# Antibody Fv variants against a Lactobacillales acyltransferase

The starting design is an antibody Fv, made of a VH and a VL chain, and its target is an acyltransferase from Lactobacillales. It has no settled way of sitting on that target: its modelled placement is too uncertain for any contact to be trusted. All structures and outcomes described here are computed, and none has been measured.

Target sequence: MLVEKSGKVIIGNRVFFNNFCSINAMLSVTIDDDCIFGENVKIYDHNHCYQDRSQSISKQGFSTAAIQIGRNCWIGSQVTILKGVTIGDNSIIGAGVVVYQDVPENSIILSNGEIRKYG

Starting design: VH: EVQLVQSGAEVKKPGASVKVSCKASGYTFELSIFHWVRQAPGQGLEWIGGISLLFGKTVYRRKFQGRVTMTADTSTSTVYMELSSLRSEDTAVYYCARYDLLEKEEVWGQGTLVTVSS VL: DVQVTQSPSSLSASVGDRVTITCRSSQSPPPKIFLLGLSWYLHKPGKAPQLLIYEVSKRASGVPDRFSGSGSGTDFTLTISSLQPEDFATYYCMQDDPYRYTFGQGTKVEIK

Co-folded model of the target and the binder:
Amino acid sequence: MLVEKSGKVIIGNRVFFNNFCSINAMLSVTIDDDCIFGENVKIYDHNHCYQDRSQSISKQGFSTAAIQIGRNCWIGSQVTILKGVTIGDNSIIGAGVVVYQDVPENSIILSNGEIRKYG
Amino acid sequence: EVQLVQSGAEVKKPGASVKVSCKASGYTFELSIFHWVRQAPGQGLEWIGGISLLFGKTVYRRKFQGRVTMTADTSTSTVYMELSSLRSEDTAVYYCARYDLLEKEEVWGQGTLVTVSS
Amino acid sequence: DVQVTQSPSSLSASVGDRVTITCRSSQSPPPKIFLLGLSWYLHKPGKAPQLLIYEVSKRASGVPDRFSGSGSGTDFTLTISSLQPEDFATYYCMQDDPYRYTFGQGTKVEIK
Repeated sequence: MLVEKSGKVIIGNRVFFNNFCSINAMLSVTIDDDCIFGENVKIYDHNHCYQDRSQSISKQGFSTAAIQIGRNCWIGSQVTILKGVTIGDNSIIGAGVVVYQDVPENSIILSNGEIRKYG
Repeated sequence: EVQLVQSGAEVKKPGASVKVSCKASGYTFELSIFHWVRQAPGQGLEWIGGISLLFGKTVYRRKFQGRVTMTADTSTSTVYMELSSLRSEDTAVYYCARYDLLEKEEVWGQGTLVTVSS
Repeated sequence: DVQVTQSPSSLSASVGDRVTITCRSSQSPPPKIFLLGLSWYLHKPGKAPQLLIYEVSKRASGVPDRFSGSGSGTDFTLTISSLQPEDFATYYCMQDDPYRYTFGQGTKVEIK
């Protein structure tokens, strides 16, 4: 698992990362206990700014927002977690999903983006 | 009720391949982990491998690596197991099993007898 | 790789007997709530396997309360408190690791 950071990364106990995962923190990424990550999961608490059409994207800097992942989450392979996302406890993220909004606790996000509550 | 219906019995010659299907109806296909398990005559249960669409993962037992392929077709709610380079010791009843992560329930197919003989 | 060993490989018993089967794993099951964990199955010839116990001690839906599971660490036990005619079968323990099943070699329970 690759960690690249200028920010803070906190990882709880008994967290498993499969191959080719990366955490890229410019602000803060927190992962609580007992989470499982599939292969090739990408976590970014930042994005290039692009709102100024008079400049190229590479010259507009970054916007950041902290990421928080609750306990006992199971993240499928090829998932991308974007800035500012909070994933609640006991939630499952289906493979290939791009997570750009908060996920409530006790939820499953299917590969097509559909959200199911359980519990 | 969720049911798993497997394809019918097959007779194959050594060196051939077999593809067993497992159709799952009445369920959320993507929430399932499917496993294939066989029992040869006089032997115990032997796990062959598993496939999960939800987690994007397919894992095979090392013994079968290179001879087995597991696939899924979401449009028909069907999973497949293909075993190649068949030998007489591959004669067995092949089961598919579906584990539902939410309900913590497991359902088995009826089994498919594969006979490998010259 | 995880190895799972059962004891005994067979036993003879009468209807009404208390039966105990043990299972030892080379590695503790992971403590994940989405996995079956250490599980027990019943299997009769010509029938599909049937899940009896999951997560060490939880009975699967529809399983009679004469079946109970216990254990911790790497050592686990299935108990049948009063054997019934339909309970003569082969029993397997199984450890569910992320993405993998590992079955024990089985214990055949035969009528005395």

Residues are numbered sequentially along each chain, without an antibody numbering scheme. Binder residues are marked VH or VL. Each design is made from, and compared with, the working design, meaning the highest-ranked one kept so far.

## The VH loops and CDR-L3

The first design combines VH F55K and VH G56S, neighbours in CDR-H2, and it ranks lower than the starting design. An aromatic ring gives way to a flexible, positively charged side chain, and the adjacent glycine becomes a serine, which allows fewer backbone shapes. Neither design has a reliable placement, so contacts cannot explain the drop, and the effects of the two replacements cannot be separated. Both are discarded.

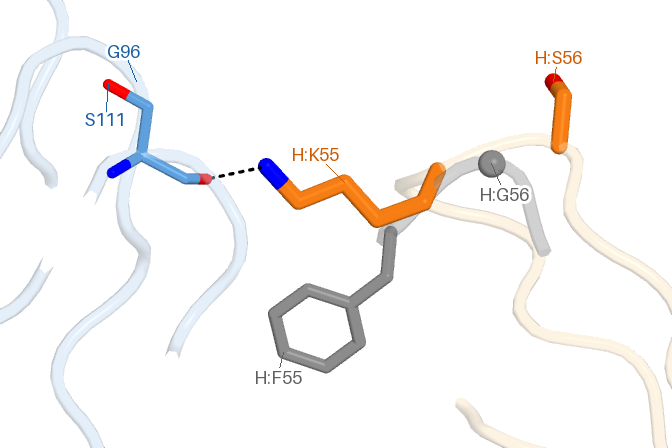
VH F55K and G56S near target Gly96 and Ser111, with the old binder laid onto the new pose; old side chains are gray, new ones orange and target residues blue. Here and below, any dashes link polar atoms that lie close in one sampled model; the discussion ignores those that don't recur across predictions.

With VH E30G, in CDR-H1, predicted affinity falls. The replacement removes a carboxylate that can accept hydrogen bonds and leaves a more flexible backbone. Either change could be costly, but the binder's position is uncertain before and after, so the cause stays open. VH Glu30 is retained.

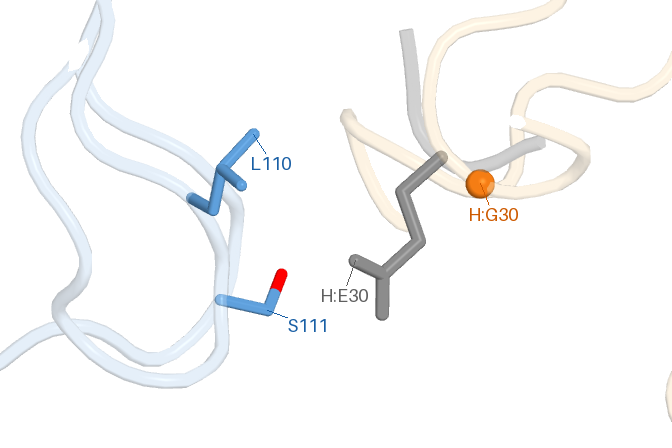
VH E30G, shown with target Leu110 and Ser111.

Pairing VH T28W in CDR-H1 with VL Y99H in CDR-L3 is expected to reduce affinity. The first puts a bulky indole in place of a small polar side chain, and the second exchanges a phenol for a smaller, more polar imidazole. There are no dependable contacts to compare, and the loss cannot be assigned to either replacement. Neither is carried forward.

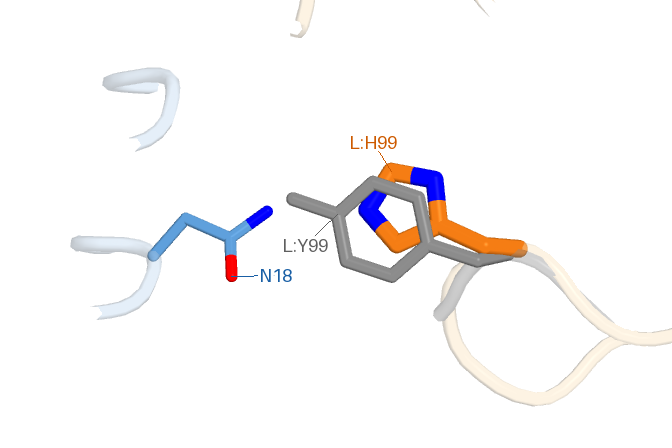
VL Y99H and target Asn18, with the old binder superimposed on the new pose.

The next design carries VL Y99I alone and ranks lower. Isoleucine is hydrophobic but has neither the flat ring nor the hydroxyl of tyrosine. Together with the histidine design, this suggests that something particular to tyrosine is useful here, although the complex is too poorly defined to show what. VL Tyr99 stays.

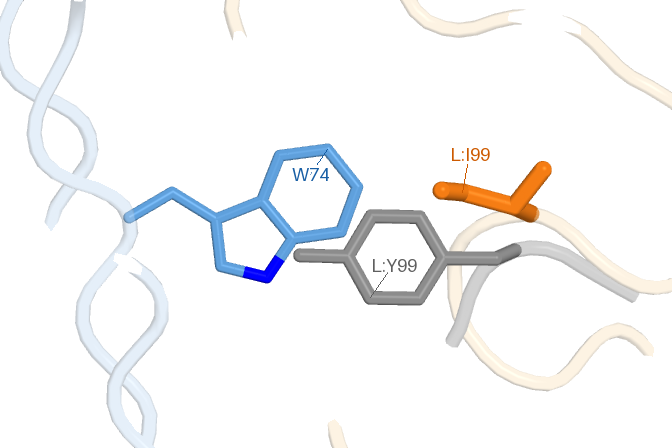
VL Y99I and target Trp74, with the old binder laid onto the new pose.

VH K57H, in CDR-H2, leaves predicted affinity about the same. A long cationic side chain becomes a compact, mostly neutral ring, and the binder still finds no definite seat on the target. A tie between two such uncertain complexes says little about what the position prefers. The starting design remains the working design.

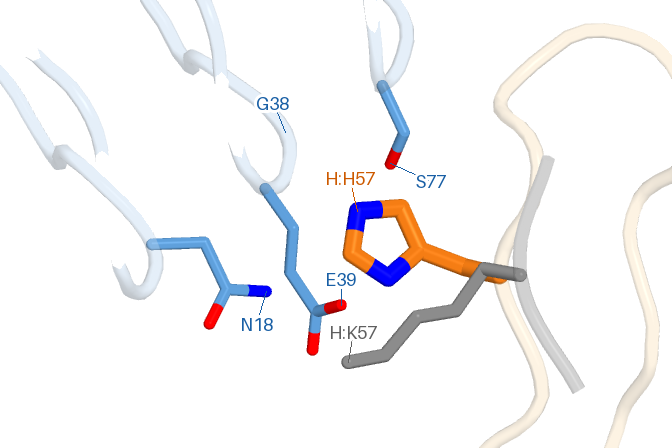
VH K57H, shown with target Asn18, Gly38, Glu39 and Ser77.

## CDR-L1 and VH position 55

VL P31L and VL L35P are made together in CDR-L1, and predicted affinity falls. The loop loses a proline at one position and gains one at another. Proline restricts the backbone and has no amide hydrogen to donate, so the pair may reshape the loop, but no trustworthy contacts are available to support that reading. Both replacements are dropped.

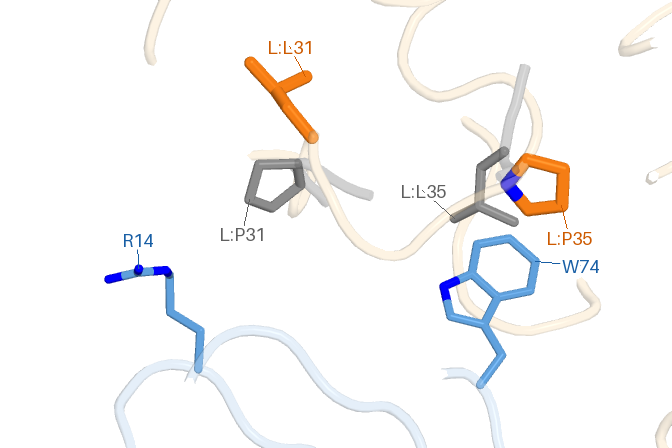
VL L35P and P31L, shown with target Arg14 and Trp74.

A design with VH F55N in CDR-H2 and VL I33P in CDR-L1 ranks lower. Two hydrophobic side chains are exchanged, one for a polar amide and the other for proline, and the placement remains unresolved. Both designs with a polar residue at VH position 55 have now lost ground, but each carries a second replacement that could be responsible. The working design is unchanged.

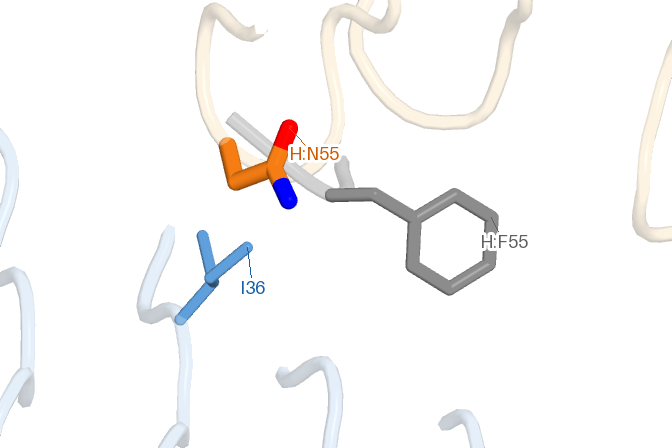
VH F55N and target Ile36, with the old binder overlaid on the new pose.

With VL K32N, in CDR-L1, predicted affinity rises sharply. The lysine version has no reliable placement, whereas this design sits on the target in a defined way. VL Asn32 hydrogen-bonds to the backbone of target Asp34 and Cys73 and rests against target Ile36.

A short, neutral amide can both donate and accept hydrogen bonds, which suits the exposed main chain of these target loops. Lysine might look like a natural partner for target Asp34, but the modelled bond is to that residue's backbone. A reasonable inference is that lysine is too long, or its charge too costly to bury, for such a close approach. Since this is the only replacement, the large gain belongs to it, and the VL K32N variant becomes the working design.

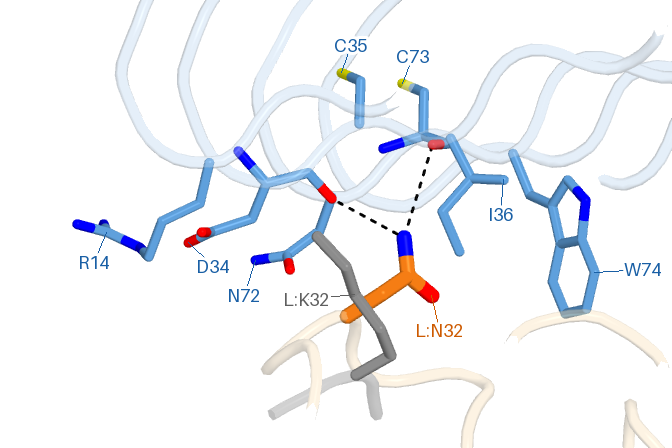
VL K32N among target Arg14, Asp34, Cys35, Ile36, Asn72, Cys73 and Trp74.

Adding VH F55L in CDR-H2 and VL P31K in CDR-L1 is expected to enhance affinity. Beforehand, VH Phe55 lies against target Trp74 and Ile92. VH Leu55 keeps the tryptophan contact and gives up the isoleucine, while its backbone forms hydrogen bonds with target Ser77, including a main-chain pairing. The backbone of neighbouring VH Gly56 also gains a bond to that serine. On the other chain, VL Pro31 touches target Arg14 and Asp34, whereas VL Lys31 touches only the arginine, bringing like charges together.

The smaller leucine may let CDR-H2 settle close enough to make its backbone bonds while still covering the tryptophan. That seems the likelier source of the gain, but neither replacement is tested alone, so neither can be credited. Both enter the working design.

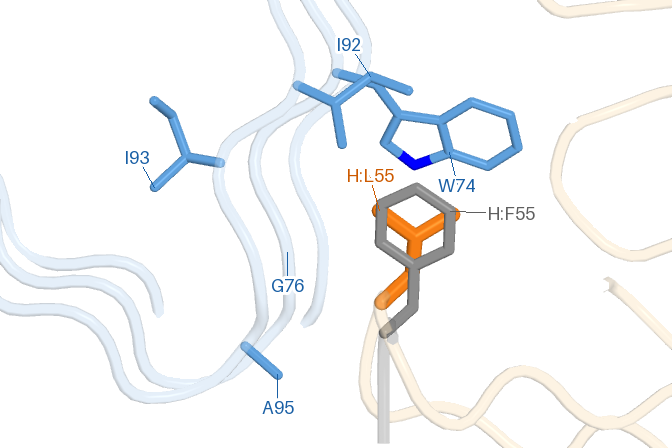
VH F55L, shown with target Trp74, Gly76, Ile92, Ile93 and Ala95.

## VL position 96 and VH position 57

The design with VL D96A, in CDR-L3, ranks about level with the working design. Neither the aspartate nor the alanine makes a persistent contact with the target, which is probably why removing the charge matters so little. VL Asp96 is kept.

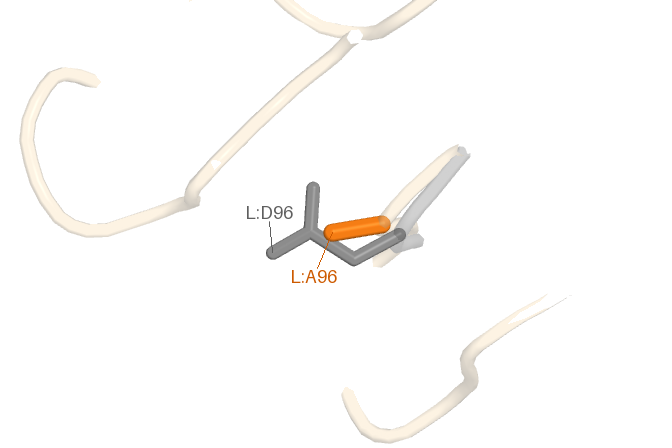
VL D96A, with no target residue close enough to be drawn.

VH K57R, in CDR-H2, is expected to leave affinity essentially unchanged. VH Lys57 lies against target Glu39 and forms a salt bridge with it, and arginine does the same. Nearby, the backbones of VH Leu55 and Gly56 lose hydrogen bonds to target Ser77, though the main-chain pairing of VH Leu55 survives. The two cationic side chains appear roughly interchangeable, and the lost bonds bring no clear net penalty. The replacement is not adopted.

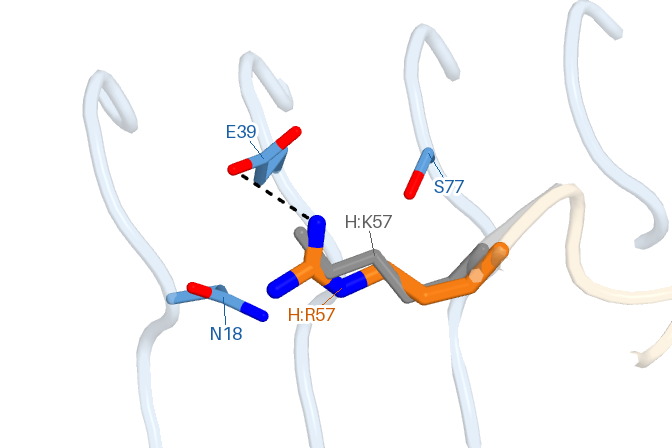
VH K57R, shown with target Asn18, Glu39 and Ser77.

With VH K57Y at the same position, predicted affinity rises. The salt bridge and packing with target Glu39 disappear, and VH Tyr57 only grazes target Trp74. The added contacts are on the other chain, where VL Tyr99 now presses against target Phe16, Asn18 and Ile36.

The new tyrosine's own contact hardly accounts for the result, so the benefit may be indirect, through a shift that seats CDR-L3 more closely. The salt bridge appears dispensable: arginine preserves it without gain, and tyrosine ranks higher without it. Nor can any ring be assumed to serve, since histidine made no difference, albeit in a design with no settled placement. VH K57Y joins the working design.

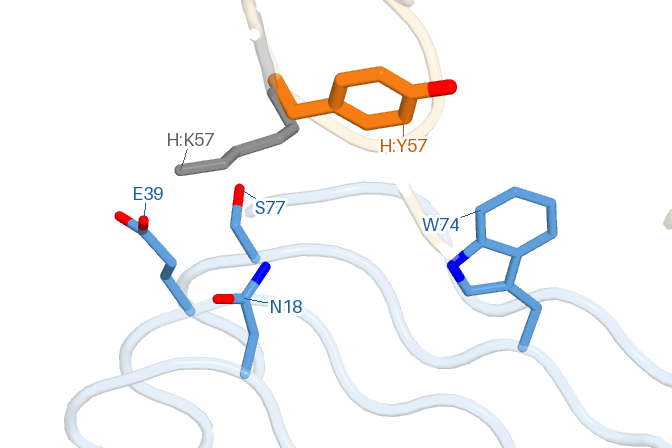
VH K57Y, shown with target Asn18, Glu39, Trp74 and Ser77.

## The VH leucines facing target Ile108 and Leu110

VH L102Y, in CDR-H3, gives a design that ranks about the same. Leucine sits against target Ile108 and Tyr118, and tyrosine keeps those partners. The larger ring and its hydroxyl find nothing new, suggesting that either side chain covers this patch adequately. The working design retains VH Leu102.

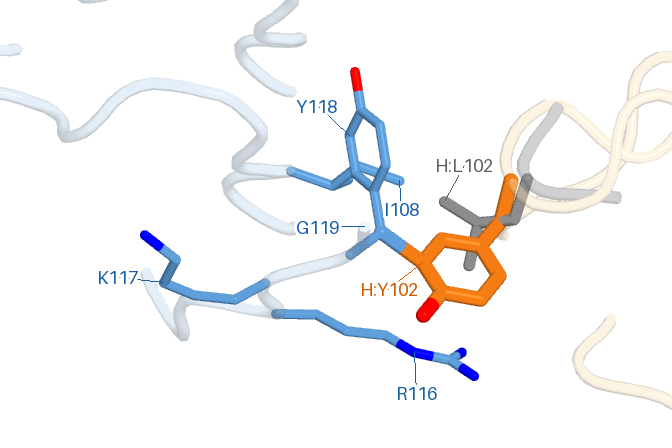
VH L102Y, shown with target Ile108, Arg116, Lys117, Tyr118 and Gly119.

After VH L54V, in CDR-H2, predicted affinity holds roughly steady. VH Leu54 fits against target Ile92, Gly94 and Leu110 and makes a main-chain hydrogen bond with target Ala95. The shorter valine keeps that bond but loses the packing, and VH Glu30 loses its hydrogen bonds to target Ser111. These losses would suggest a penalty, so the contacts do not explain the tie. VH Leu54 stays.

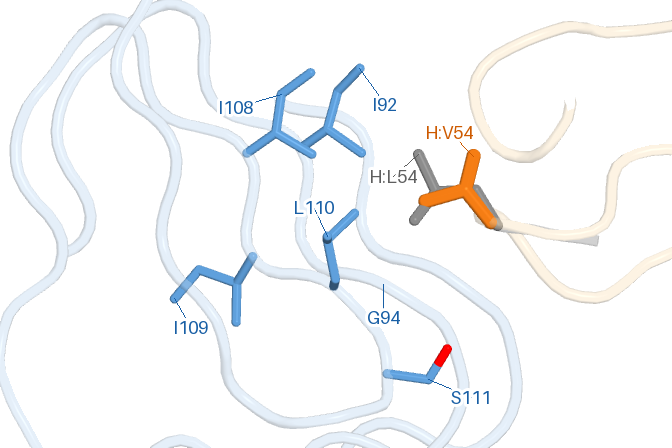
VH L54V, shown with target Ile92, Gly94, Ile108, Ile109, Leu110 and Ser111.

VH L31V, in CDR-H1, is expected to have little effect on affinity. Leucine rests on target Ile108, while valine only brushes target Ile108 and Leu110. The bonds between VH Glu30 and target Ser111 are again lost without an evident cost, which suggests that this edge of the interface tolerates some loosening. The replacement is not carried forward.

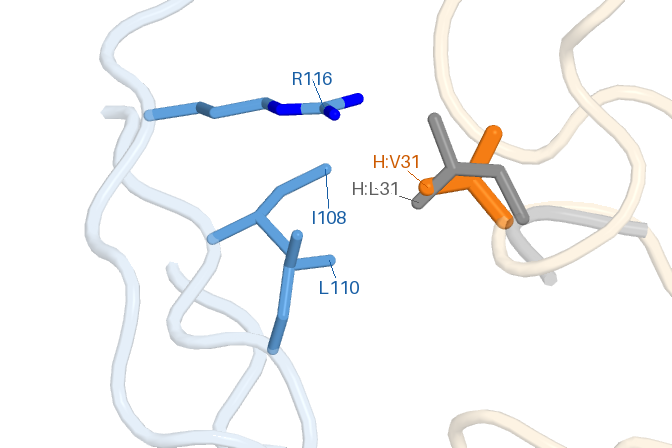
VH L31V, shown with target Ile108, Leu110 and Arg116.

## The interface as a whole

The best design of the series carries VH F55L and K57Y together with VL P31K and K32N. It ranks far higher than the starting design, and its interface is predicted with confidence.

Final design: VH: EVQLVQSGAEVKKPGASVKVSCKASGYTFELSIFHWVRQAPGQGLEWIGGISLLLGYTVYRRKFQGRVTMTADTSTSTVYMELSSLRSEDTAVYYCARYDLLEKEEVWGQGTLVTVSS VL: DVQVTQSPSSLSASVGDRVTITCRSSQSPPKNIFLLGLSWYLHKPGKAPQLLIYEVSKRASGVPDRFSGSGSGTDFTLTISSLQPEDFATYYCMQDDPYRYTFGQGTKVEIK

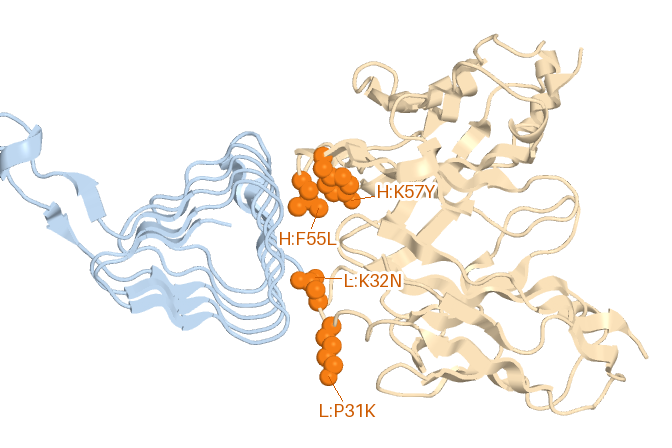
The whole final complex, with the target pale blue, the binder pale orange and the side chains that differ from the start as orange spheres.

The predictions favor a binder that covers the hydrophobic surface around target Trp74, Ile36 and Ile92 and makes hydrogen bonds to the loop backbones around it. Target Trp74 is central, contacted by VH Ile33, Leu55 and Leu101 and by VL Phe34, Leu35 and Tyr99, all aliphatic or aromatic side chains. The clearest single preference is at VL position 32, where asparagine, a short neutral amide bonded to the backbone of target Asp34 and Cys73, ranks far above lysine.

At VL position 99 the predictions favor tyrosine, which in the final model lies against target Phe16, Asn18, Ile36 and Trp74 and also hydrogen-bonds to the tryptophan. In CDR-H2 they favor tyrosine at VH position 57 over a cation paired with target Glu39. The same loop offers its backbone to target Ala95 and Ser77 through VH Leu54, Leu55 and Gly56. Leucine at VH position 55 is supported only in combination with VL Lys31, whose closeness to target Arg14 gives no reason to think that positive charge is wanted there.

The patch around target Ile108, Leu110 and Tyr118 is more permissive, accepting valine at VH position 31 or 54 and tyrosine at VH position 102 with no predicted gain or loss. The predictions argue against isoleucine at VL position 99 and glycine at VH position 30. The glycine may be penalized for its flexibility, since other designs lose the bonds to target Ser111 without harm. More tentatively, because they appear only in paired replacements, the predictions also disfavor polar side chains at VH position 55, histidine at VL position 99, and prolines in place of VL Ile33 or Leu35.